The target was 7,8-dihydroneopterin aldolase, an enzyme of folate biosynthesis.

Target sequence: MSGDRLLLEGMEFYGFHGDIDAERALGGRFRVDVELRADLRAAGRSDSLVDTLDYVRCFQLVREVVEDRQYRLLEAVAQAIADALLEQPRAEGVRVRVAKQPPLRGGFDTFAVVIERARPAGAVEG

Starting minibinder, 65 residues: MKRWNRKLSEEEIEEIKELIKEYLKYNGLPFDEEEWEGLRKLLKEKEFKNPKDARIFVYEFLFER

The site centred on a helical stretch of the target bearing A22, E23, A25 and L26. Around it lay target Y14, F16 and R29, and loops carrying target D19, I20 and P102 to R105. The binder met this surface with its first and third helices and the loop after helix 1.

All structures and effects were computed, not measured, with each outcome drawn from a comparison of modelled interfaces. Below, residues belong to the binder unless marked as the target's, and each trial began from the running best, initially the starting design.

## Trial 1: I56Q and F63Y

In helix 3, I56 rested against target Y14 and F63 against target P103. Replacing both reduced predicted binding. Q56 still reached target Y14, but Y63 shifted to target Q101 and L104, and E64 lost its salt bridge to target R29. Added polarity at either hydrophobic contact could have been responsible.

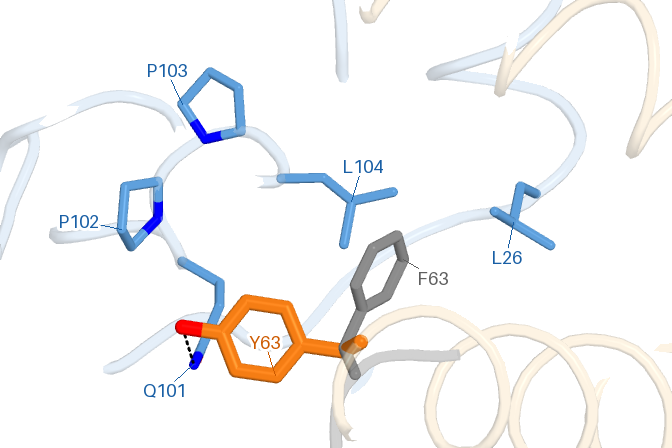
F63Y near target Q101, P103 and L104, with the old side chain gray, the new one orange and target residues blue. These views use one predicted model apiece and draw its polar contacts as dashes; the description keeps to bonds found in a majority of the models.

## Trial 2: I56F

I56, the neighbour of target Y14, became phenylalanine. This variant was predicted to bind more weakly. The ring touched target Y14 and R29, while Y23 lost target E23 and P103 and V58 lost target L26. Accommodating the larger residue may have disturbed packing elsewhere.

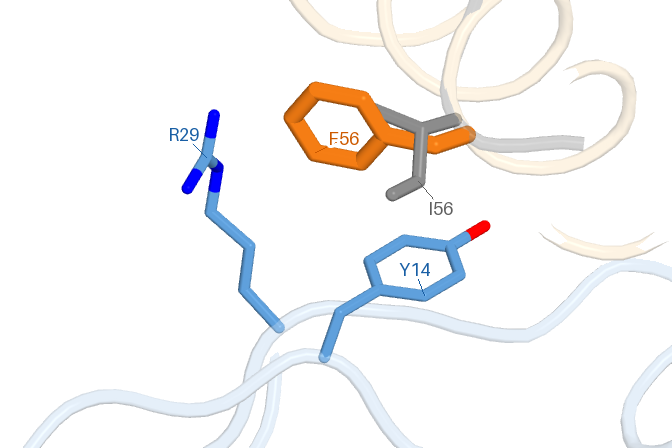
I56F beside target Y14 and R29.

## Trial 3: I56W

Tryptophan took the place of the same isoleucine against target Y14. Predicted affinity was much lower. W56 kept that contact and K52 gained a salt bridge to target E67, but Y23 and V58 suffered the same losses as with phenylalanine. Position 56 seemed to have little room for bulk.

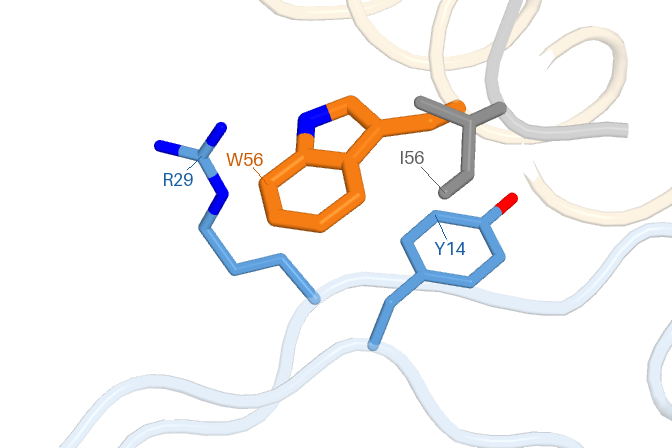
I56W beside target Y14 and R29.

## Trial 4: L19Y

L19, in helix 1, lay against target A22 and A25. Tyrosine improved predicted binding, and L19Y entered the running best. Y19 kept both alanines and also reached target L26, which gained I20 as a partner and lost V58. Fuller coverage of this nonpolar patch probably helped.

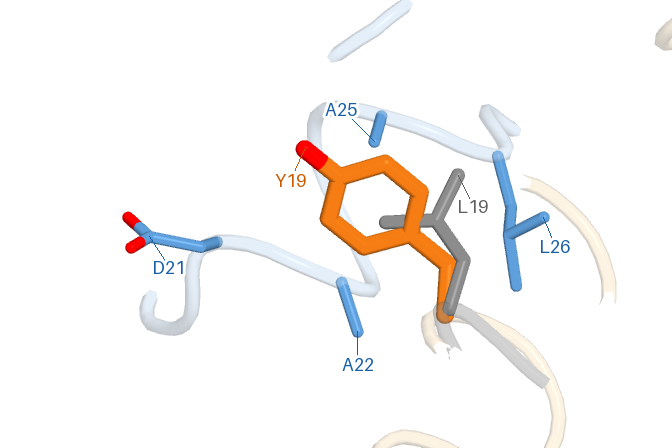
L19Y with target A22, A25 and L26.

## Trial 5: E22S and R55V

E22 touched target A22, while R55 lay across target Y14, F16 and L26 and hydrogen-bonded to target Y14 and A25. The pair of replacements was predicted to be severely damaging. The binder settled in a different orientation, with V55 at target P103 and S22 grazing target Y14 and R29. Shortening both side chains may have loosened the original fit, though their effects could not be separated.

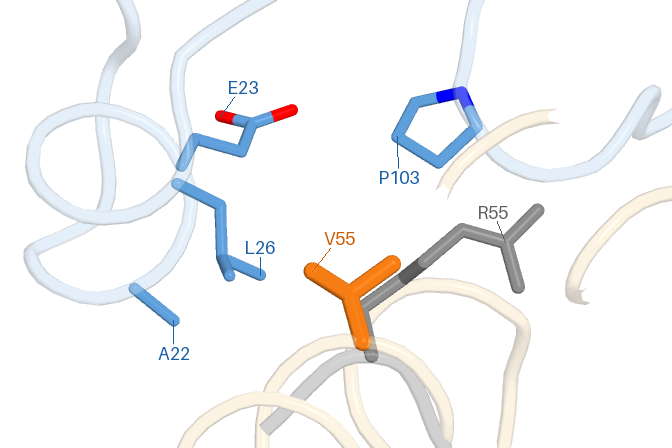
R55V near target A22, E23, L26 and P103, with the old binder laid onto the new pose.

## Trial 6: Y59H and E64K

Y59 covered target Y14, G28 and R29, and E64 formed a salt bridge with that arginine. Predicted affinity was lower with these replacements. H59 touched target Y14, R29 and Q101, whereas K64 found no lasting partner. Placing a positive charge near an arginine was a plausible cost, as was the smaller ring at 59.

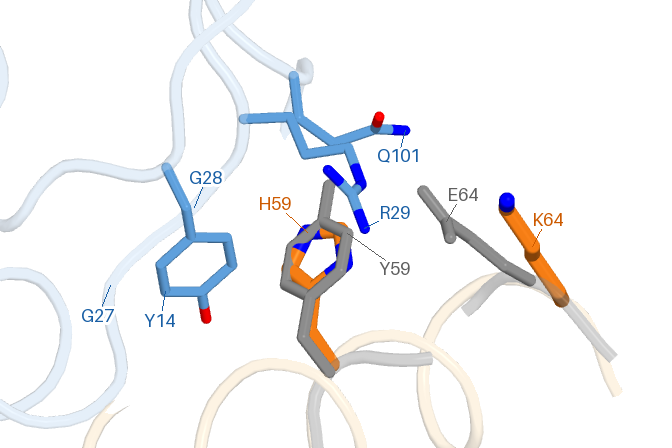
Y59H and E64K with target Y14, G28, R29 and Q101.

## Trial 7: N27H

N27, at the end of helix 1, contacted target P103 and L104. Histidine left predicted binding essentially unchanged and was not kept. H27 only brushed target E23 and P103, while L29 picked up target L104, so losses and gains may have balanced.

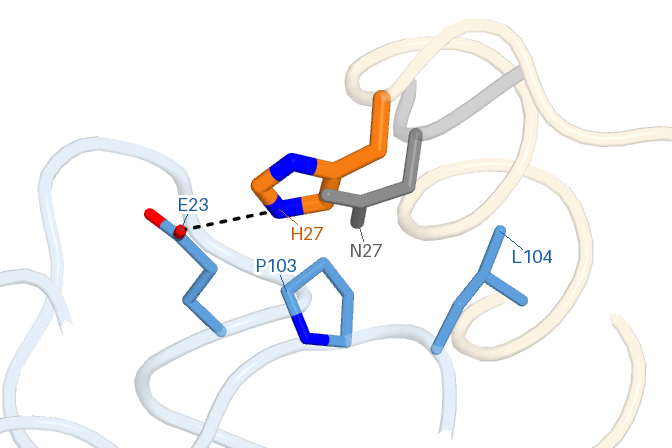
N27H near target E23, P103 and L104.

## Trial 8: L29Q and R55E

The loop residue L29 leaned on target P103 and R105, and R55 engaged target Y14, F16, A25 and L26. Predicted binding was sharply reduced. The binder could not be placed reliably, leaving no new contacts to interpret. A polar amide or a negative charge might have suited these largely nonpolar surroundings poorly.

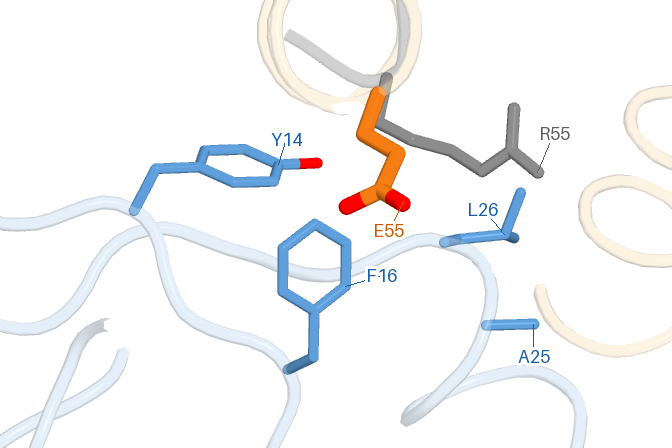
R55E near target Y14, F16, A25 and L26, with the variant laid onto the earlier design's pose.

## Trial 9: L29I

L29, next to target P103 and R105, was exchanged for its isomer. The replacement was predicted to be tolerated, without displacing the running best. I29 retained only target P103, suggesting that the contact with target R105 contributed little.

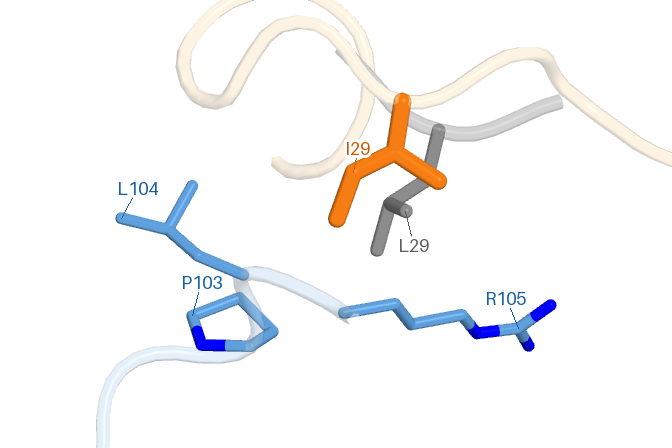
L29I beside target P103, L104 and R105.

## Trial 10: I16F, Y19V, G28Q and Y59S

I16 and G28 had only glancing contacts, with target L26 and R105 respectively. Y19 covered target A22, A25 and L26, and Y59 covered target Y14, G28 and R29. The variant was predicted to bind far more weakly. F16 and Q28 had no stable partners, V19 lost target A25, and S59 hydrogen-bonded to target Y14 and the backbone of target L26 and G27. Those bonds may not have repaid the loss of the ring at 59, but no replacement was isolated.

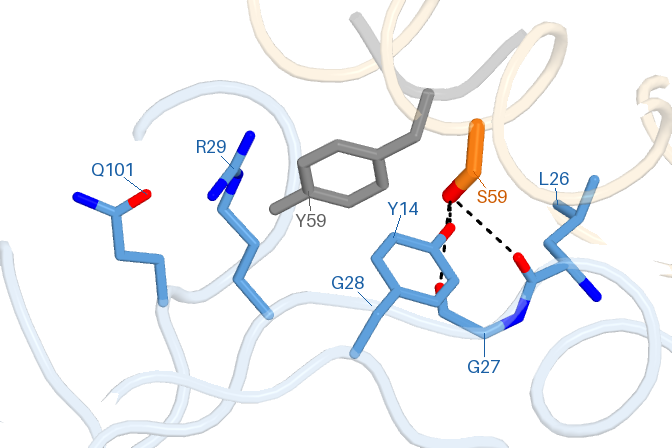
Y59S among target Y14, L26, G27, G28 and R29.

## Trial 11: E22V

E22 sat against target A22. Valine there lowered predicted affinity. V22 touched the same alanine, so the contacts did not explain the result.

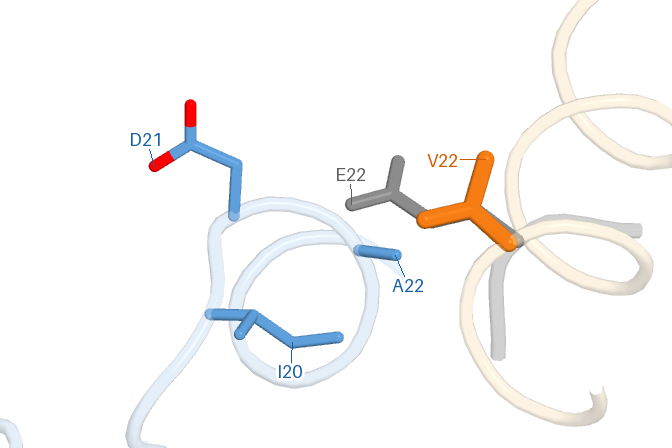
E22V near target I20, D21 and A22.

## Trial 12: Y19I and N27H

Y19 spanned target A22, A25 and L26, while N27 met target P103 and L104. Together the replacements were predicted to be advantageous, and both joined the running best. I19 held target A25 and L26, H27 lay against target E23, P103 and L104, and V58 regained target L26. Since N27H alone had been neutral, the gain probably came from isoleucine, either directly or by letting the histidine sit closer.

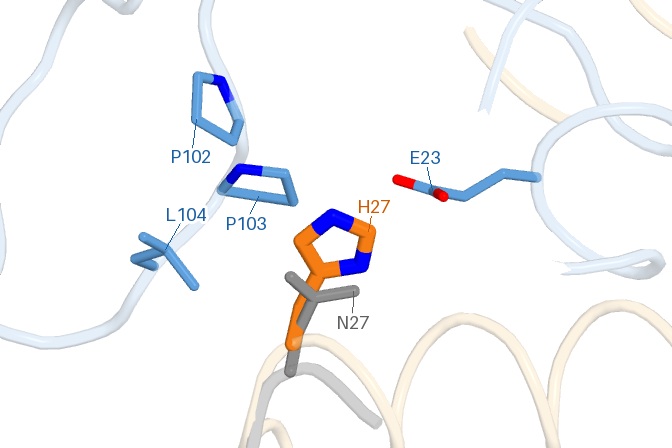
N27H with target E23, P102, P103 and L104.

## Trial 13: I16A, K46R, R55A and I56V

I16 and K46 had no persistent target contacts. R55 engaged target Y14, F16, A25 and L26, and I56 touched target Y14. Predicted affinity fell steeply. No dependable arrangement of the complex emerged. Trimming several side chains may have removed too much packing, at the interface or within the binder.

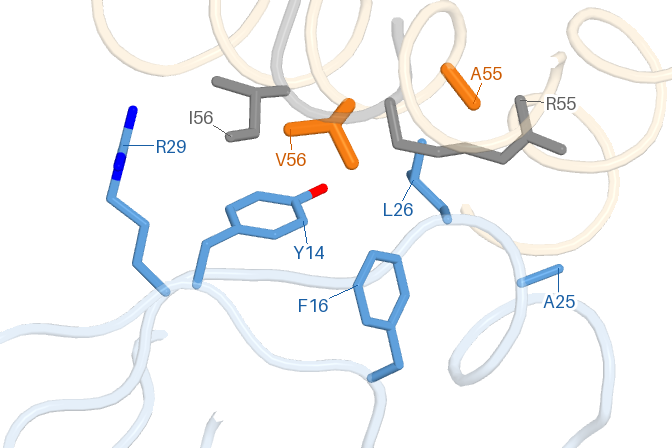
R55A and I56V near target Y14, F16 and L26, with the variant laid onto the earlier design's pose.

## Trial 14: L42E and R55A

L42, in helix 2, had no regular partner on the target. R55 rested on target F16 and L26 and hydrogen-bonded to target Y14 and A25. Predicted binding was about the same, and neither replacement was kept. A55 retained only target F16. Arginine thus appeared dispensable here, making R55A alone an unlikely explanation for trial 13.

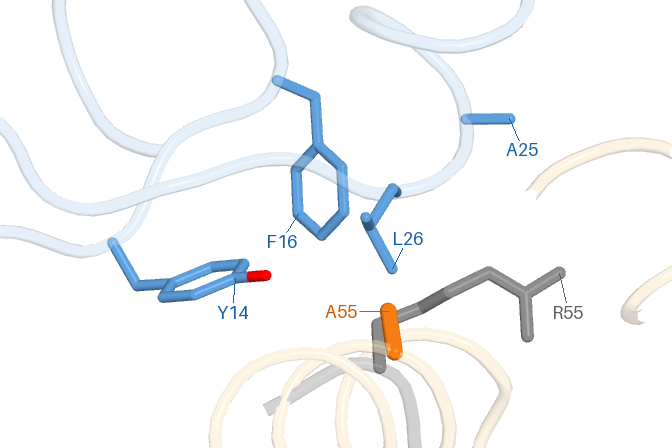
R55A with target Y14, F16, A25 and L26.

## Trial 15: I19V

I19 contacted target A25 and L26. Shortening it to valine left predicted affinity about level, so isoleucine stayed. V19 reached target A22, A25 and L26, suggesting that a small branched side chain sufficed and that Y19V was not the main problem in trial 10.

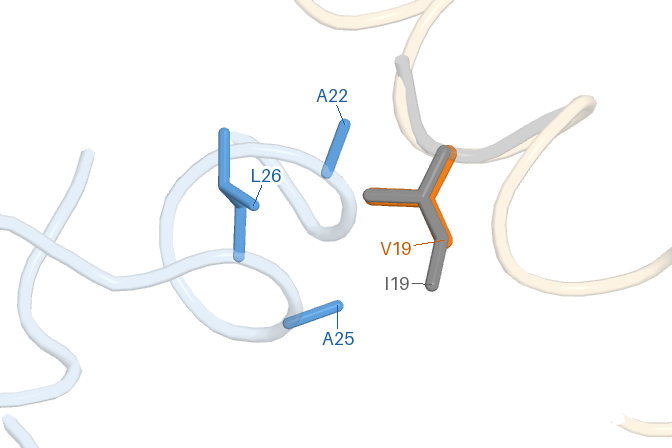
I19V against target A22, A25 and L26.

## Trial 16: H27F, P30Y, R55M and E60S

H27 touched target E23, P103 and L104, and P30 skimmed target R105. R55 engaged target Y14, F16, A25 and L26, while E60 formed a salt bridge with target R29. The variant was predicted to bind more tightly and became the running best.

F27 added target P102 to the histidine's contacts. M55 lost the bond to target A25 but kept target F16 and L26, along with the hydrogen bond from its own backbone to target Y14. Y30 had no consistent partner, and S60 scarcely reached target R29. Better nonpolar packing at 27 and 55 was a reasonable explanation, although no single replacement could be credited.

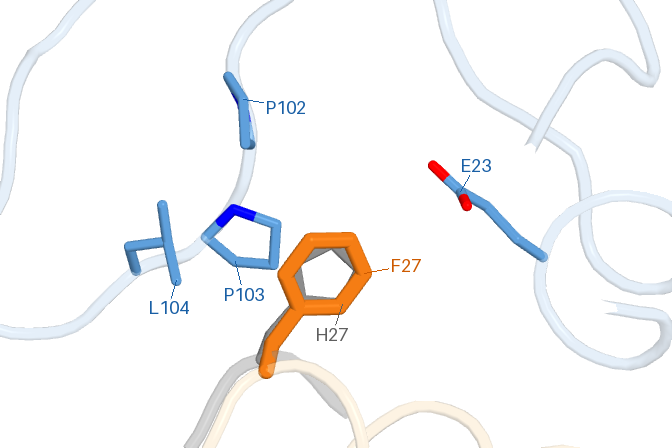
H27F against target E23, P102, P103 and L104.

## The final design and what the target wants

The best design overall came from trial 16. It differed from the start by L19I, N27F, P30Y, R55M and E60S, and was predicted to bind far more tightly, with a confidently modelled interface.

Final sequence: MKRWNRKLSEEEIEEIKEIIKEYLKYFGLYFDEEEWEGLRKLLKEKEFKNPKDAMIFVYSFLFER

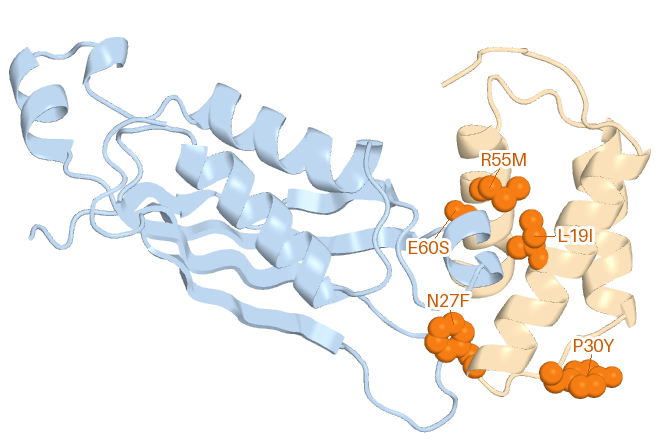
The final complex, with the target pale blue, the binder pale orange and side chains that differ from the start as orange spheres.

The predictions favored a mostly nonpolar binding face. On helix 1, this meant isoleucine or valine at 19 against target A22, A25 and L26, with Y23 and an aromatic ring at 27 spanning target E23 and P103. Leucine or isoleucine at 29 covered the same proline, as did F63. On helix 3, they favored compact isoleucine at 56 and tyrosine at 59 beside target Y14, although 59 was never changed alone. Position 55 needed no positive charge, and methionine fitted against target F16 and L26.

Among polar features, the favored design kept E22, the hydrogen bond from Y26 to target D19, and the salt bridge from E64 to target R29, while doing without the one from E60. The predictions argued directly against large aromatics at 56 and valine at 22. Less certainly, because the evidence came from combined replacements, they disfavored glutamate or valine at 55, glutamine at 29, smaller polar residues at 59 and lysine at 64.